Substitutions in a nanobody against a Gifsy-1 prophage protein

The target is a Gifsy-1 prophage protein: MKRFISTLVLLCLLTLPAVSQELEEELRFKPGASSIQIKRGIARGESMRFLLGARGGQKMNVVVQSLENNAIFEVVGDGGPLGNSQESAGKQKWSGTLPGYADGTYAIIVSSTRGGSEFNLYVEIR

The starting nanobody, numbered sequentially along its chain, is: QVQLVESGGGLVQAGGSLRLSCAASGSTLRFLKMGWYRQAPGKQRELVAAIYLRGRIEYADSVKGRFTLSRDNAKNTVYLQMNSLKPEDTAVYYCNVALRIDYWGQGTQVTVSS

Computed backbone of the complex, before any changes:
């Protein structure tokens, strides 16, 4: 089986795990704060995964804004996606009550519908 | 692409022990969940044990006190120590990890004879 052109293309897609395709950051609220706003950028084909902890029953609000209106996100908990799970049809605003664990882990995954994006991400947990 | 390498299954007499191992590779992101599910013939796949990113561990009621899940973050590896095995533990055990979606190993057979 010598048809590795697809494998090489796949390896190019797969060999970029250390190249800017996957980024990760923890969100750390200041003591006593219920919200955080951050500015970040992603290149074409990148996504950025923001990790945070929260308790079940809390309400989370997420907003992303970008100059070219091209940043979107999905919210994922340890039991799977929260809300609409369409990968490319993510949200620019989301609100929800978090599932009933005493100490849950959540990810907000920001990506772009087109090209790179510079965005503001606002996250509030009440 | 995430790759999972499972090991440690086999045949053991009731009351015995086995240690399952699952090493995950192919991602630079931390997994939200790592653990084990099992499926006996004619039954649905069920959770055995899972460890979550911040260290919370969940066990099925049927294995609490007998099975211990642990994680080596440096190796992206999760271990399931199975003690006091019963014939009812006989199943195919599947490694599971989660990023955005679940990823599954090929499964390893555990058979507990009475």
């Amino acid at each position: 089986m010598k048809r590795f052109i697809s494998t090489l293309v796949l390896l190019c897609l797969l060999t970029l795990p250390a190249v800017s395709q996957e980024l990760e950051e923890e969100l750390r609220f200041k003591p006593g704060a219920s919200s955080i706003q951050i500015k970040r950028g992603i290149a074409r084909g990148e996504s950025m995964r923001f990790l945070l902890g929260a308790r079940g029953g809390q309400k989370m609000n997420v907003v992303v804004q970008s100059l070219e209106n091209n940043a979107i996100f999905e919210v994922v908990g340890d039991g799977g996606p929260l809300g609409n799970s369409q990968e490319s049809a993510g949200k620019q605003k989301w609100s929800g009550t978090l599932p009933g664990y005493a100490d849950g882990t959540y990810a907000i995954i920001v990506s772009s519908t087109r090209g790179g994006s510079e965005f503001n991400l606002y996250v509030e947990i009440r | 692409q995430v790759q999972l390498v499972e090991s440690g299954g086999g045949l053991v007499q009731a009351g015995g022990s086995l240690r399952l191992s699952c090493a995950a590779s192919g991602s630079t992101l931390r997994f939200l969940k790592m653990g084990w599910y099992r499926q006996a013939p004619g039954k649905q796949r069920e959770l055995v044990a899972a460890i979550y990113l911040r260290g919370r561990i969940e066990y099925a009621d049927s294995v609490k006190g007998r099975f211990t899940l642990s994680r080596d973050n440096a190796k992206n590896t999760v271990y399931l120590q199975m003690n006091s095995l019963k014939p009812e533990d006989t199943a195919v055990y599947y490694c599971n990890v989660a990023l955005r979606i679940d990823y599954w190993g090929q499964g390893t057979q555990v058979t507990v004879s009475s």

Every structure and binding outcome here is a computational estimate, and none has been measured.

What happens when the binder takes R56K in CDR2 and I101T in CDR3 together? The pair scores above the starting design and becomes the parent, the design that further steps build on. Binder Arg56 forms a salt bridge with target Asp78 and rests against Tyr101. Lys56 instead hydrogen-bonds to the backbone of target Ala102 and packs against Ala102 and Asp103, while binder Arg54 gains hydrogen bonds to target Asp103 and Thr105. Binder position 101 makes no steady contact before or after, but with two substitutions at once, neither can take the credit.

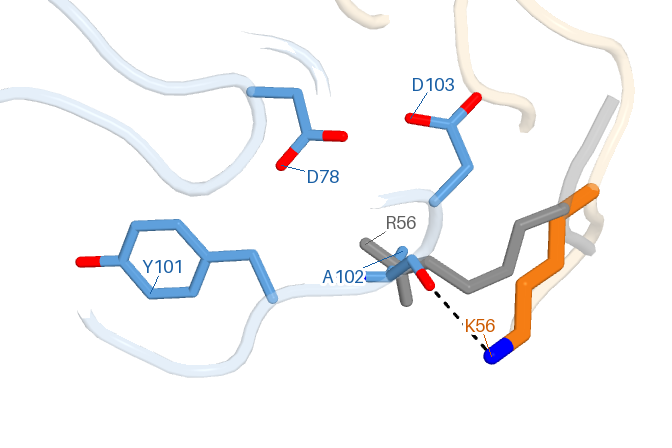
R56K beside target Asp78, Tyr101, Ala102 and Asp103, with the old side chain gray, the new one orange and target residues blue. The close-ups each come from a single predicted structure, whose polar contacts are dashed; only those that persist from model to model count as bonds in the text.

How does reversing a charge in CDR3 with R100D fare? By the model, the variant is less likely to bind than the parent. Binder Arg100 pairs with target Glu74 and lies against Ile109. Aspartate cannot keep that salt bridge, and no reliable pose emerges.

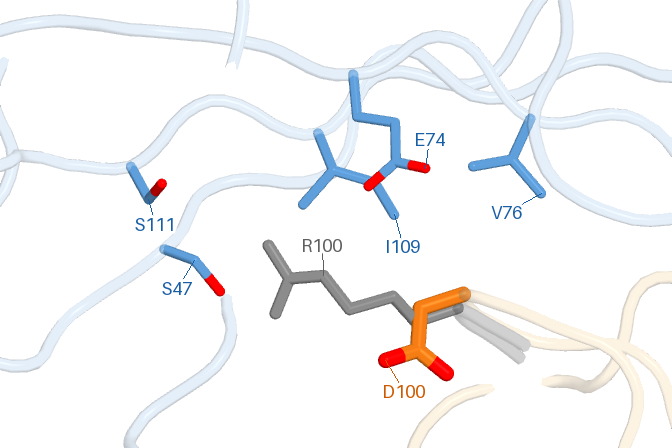
R100D with target Glu74, Val76 and Ile109.

What about a neutral residue there, R100T? It scores far below the parent, again without a dependable pose. Threonine is short and uncharged, so this parent may rely on arginine's reach toward target Glu74 and Ile109.

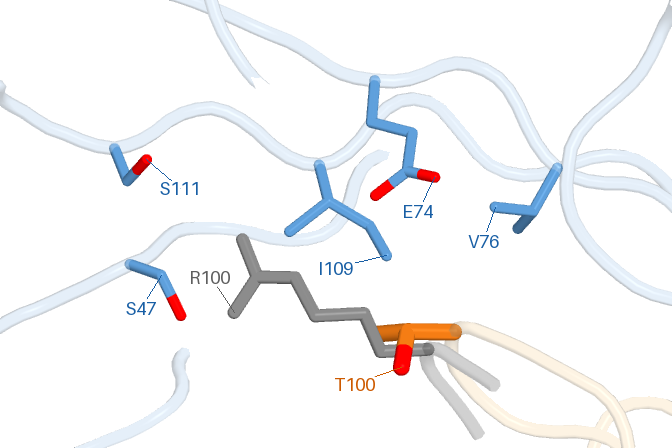
R100T with target Glu74, Val76 and Ile109.

What does a larger side chain do nearby in CDR3, with A98I? The model rates it more likely to bind, and it becomes the parent. Binder Ala98 has no lasting contact, whereas Ile98 lies on target Gly79 and Gly80. Glycines leave their backbone exposed, which plausibly suits a bulky nonpolar neighbor. Binder Leu32 also gains packing on target Val76, and binder Arg100 gains a salt bridge with target Glu22.

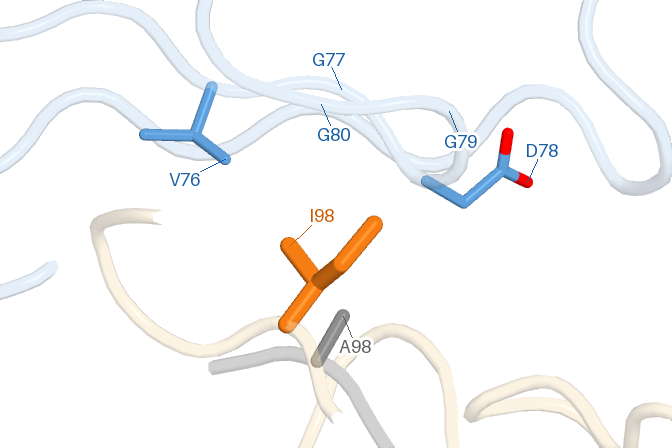
A98I with target Asp78, Gly79 and Gly80.

How does an aromatic ring fare in CDR2, with L53Y? This step scores far below the parent. Binder Leu53 only grazes target Arg49, Leu51 and Asp103, and the tyrosine variant cannot be placed with confidence. The ring may be too large for the space.

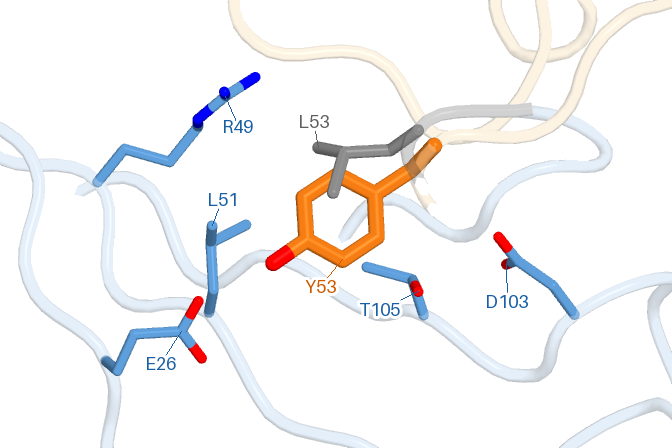
L53Y overlaid on the parent's pose, with target Arg49, Leu51 and Asp103.

What follows from L32Q in CDR1? The variant is predicted to be much less likely to bind. Binder Leu32 packs against target Val76 and Asp78, and with glutamine the pose becomes uncertain. A polar amide is probably a poor partner for valine's methyl groups.

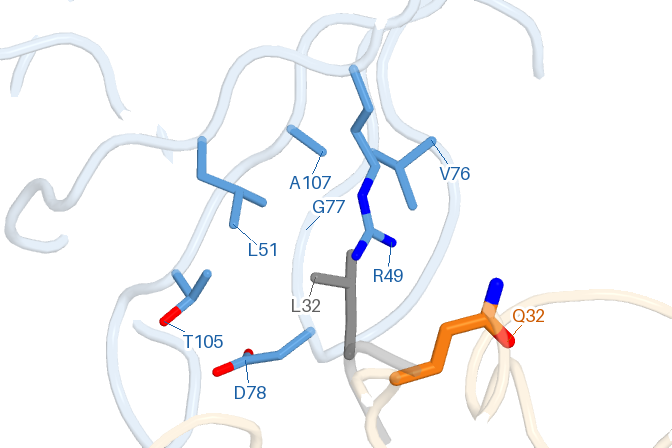
L32Q overlaid on the parent's pose, with target Val76, Gly77 and Asp78.

And a negative charge in CDR2, L53E? It falls far below the parent, with no trustworthy pose. Glutamate could in principle pair with target Arg49, but it would also lie near Asp103 and the nonpolar Leu51. Taken with the tyrosine result, this suggests that leucine's size and nonpolar character matter more than its faint contacts imply.

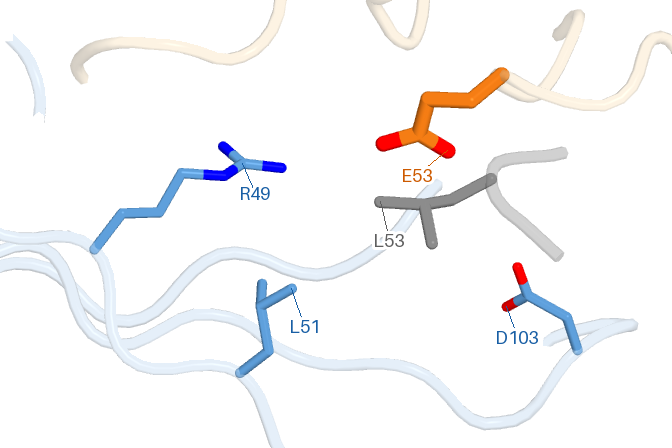
L53E with target Arg49, Leu51 and Asp103.

What does T28W do in CDR1? By the model, binding becomes far less likely. Binder Thr28 has no steady target contact, and the tryptophan variant has no reliable pose, so the contacts do not explain this result.

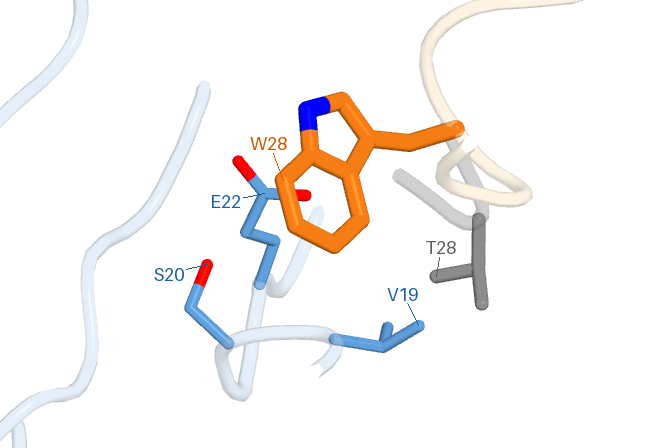
T28W overlaid on the parent's pose, with target Val19, Ser20 and Glu22.

How does the design respond to R54P in CDR2? It scores far below the parent. Binder Arg54 makes a salt bridge with target Glu26, a backbone hydrogen bond and packing with Asp103, and a hydrogen bond with Thr105. Proline, which has neither a charge nor a backbone NH, merely brushes Thr105. Binder Leu53 gains a hold on target Thr105, but binder Lys56 loses its hydrogen bond to target Ala102.

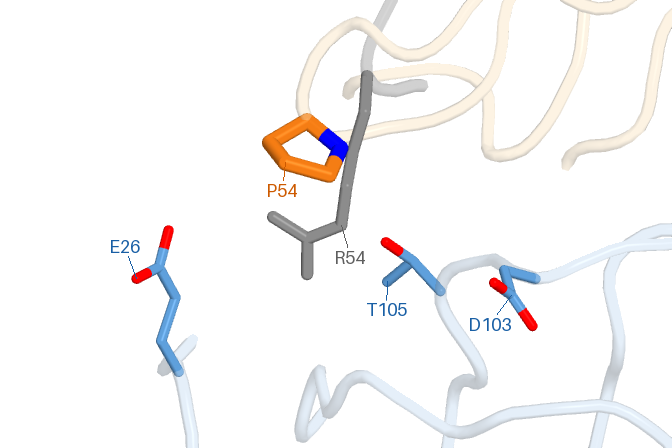
R54P with target Glu26, Asp103 and Thr105.

What if that position takes a polar amide, R54N? The variant is less likely to bind by the model, though the drop is smaller than with proline. Binder Asn54 also hardly reaches target Thr105, and binder Tyr52 and Lys56 lose contacts with the target loop around Ala102. Both replacements suggest that arginine's length and charge help anchor CDR2.

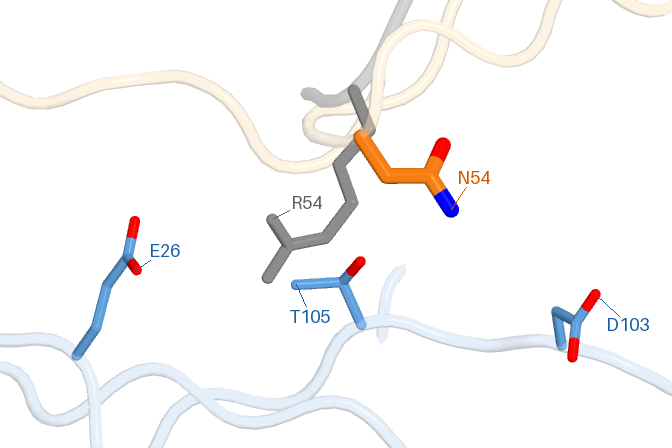
R54N with target Glu26, Asp103 and Thr105.

What do K56R in CDR2 and I98G in CDR3 do together? They score far below the parent and leave the pose unresolved. Binder Lys56 bonds to the backbone of target Ala102, while binder Ile98 covers target Gly79 and Gly80. Glycine has no side chain to supply that packing, although this step cannot separate the two substitutions.

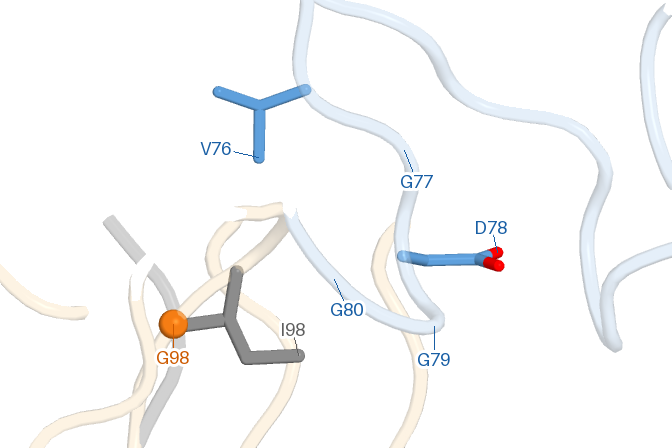
I98G overlaid on the parent's pose, with target Asp78, Gly79 and Gly80.

How does a shorter amide fare in CDR1, with L32N? Predicted binding is much less likely, and no convincing pose appears. Asparagine resembles leucine in shape, which suggests that nonpolar character is what counts against target Val76.

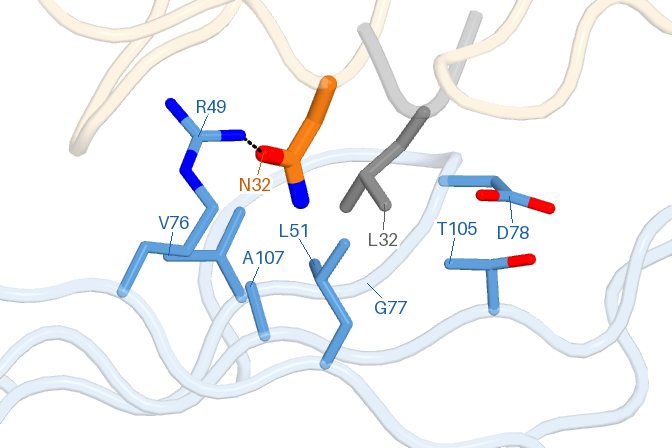
L32N with target Val76, Gly77 and Asp78.

And a small hydroxyl side chain, L32S? This too lands far below the parent, with an uncertain pose. Serine offers little surface to replace leucine's packing on target Val76 and Asp78. Polar residues of three sizes now point to a preference for a hydrophobic one here.

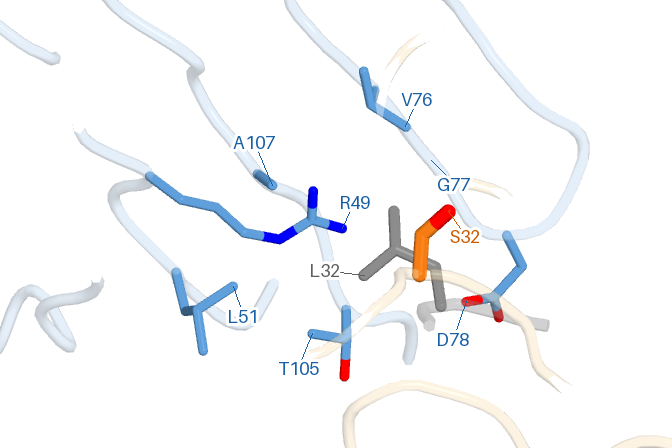
L32S with target Val76, Gly77 and Asp78.

What does R100D do now that the binder carries Ile98? It scores above the parent and is carried forward. In this background, binder Arg100 pairs with target Glu22, hydrogen-bonds to Ser47 and packs on Ile109. Asp100 only skims Val76 and Ile109, while binder Leu32 gains packing on target Gly77. These contacts do not readily explain the gain. The same substitution scored below its parent before A98I, so the packing from Ile98 may make arginine dispensable.

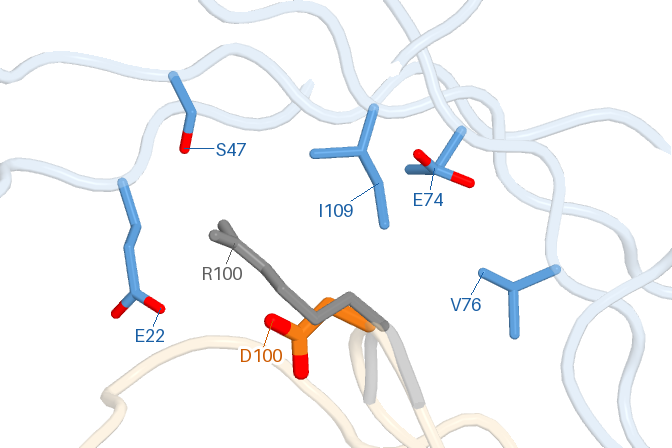
R100D with target Glu22, Ser47, Val76 and Ile109.

What comes of pairing I98K and T101I in CDR3? The model finds this variant far less likely to bind. Binder Lys98 lies against target Asp78 instead of Gly79 and Gly80, and binder Ile101 lacks threonine's light touch on target Pro81. Binder Leu32 also loses target Val76 and Gly77. The nonpolar packing seems disrupted, but neither substitution can be blamed alone.

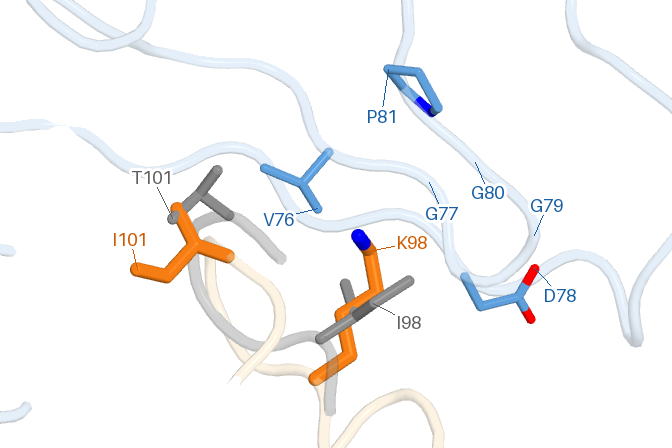
I98K and T101I with target Asp78, Gly79, Gly80 and Pro81.

How does one positive residue do in place of another, with R30K in CDR1? It scores far below the parent and has no dependable pose. Binder Arg30 forms salt bridges with target Glu24 and Glu26 and a backbone hydrogen bond with Arg49. Lysine keeps the charge, but arginine's broad guanidinium group is probably better at spanning both glutamates.

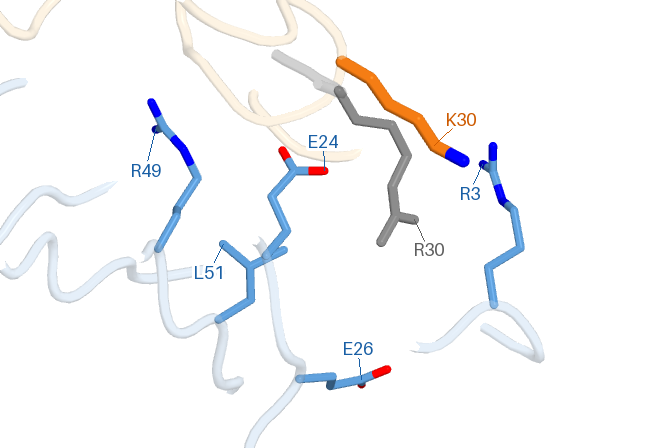
R30K with target Glu24, Glu26 and Arg49.

The best design carries R56K, A98I, R100D and I101T. It has a confidently modelled interface and is predicted to be far more likely to bind than the starting nanobody.

Its sequence is: QVQLVESGGGLVQAGGSLRLSCAASGSTLRFLKMGWYRQAPGKQRELVAAIYLRGKIEYADSVKGRFTLSRDNAKNTVYLQMNSLKPEDTAVYYCNVILDTDYWGQGTQVTVSS

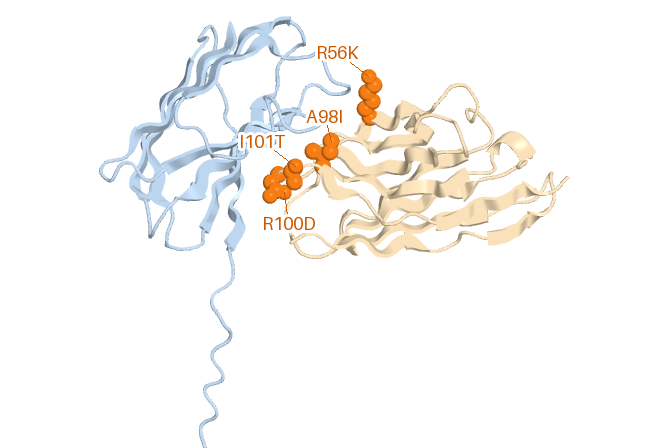
The final complex, with the target pale blue, the binder pale orange and side chains that differ from the start as orange spheres.

What, then, does this target want from a binder? The predictions favor arginines at binder positions 30 and 54, facing the acidic strand that carries target Glu24 and Glu26, with Arg54 also holding target Asp103 and Thr105. They favor nonpolar packing along the target stretch from Val76 to Gly80, supplied by binder Leu32 and Ile98, and they favor keeping leucine at binder position 53. Binder Tyr52 and Lys56 meet the target loop at Ala102 and Asp103, and binder Ser27 and Leu29 meet target Glu22, though none of these four is tested alone.

The predictions argue against polar residues at binder position 32, tyrosine or glutamate at 53, tryptophan at 28, and replacing Arg30 or Arg54, even with lysine in the case of Arg30. At binder position 100, they favor aspartate only once Ile98 is in place.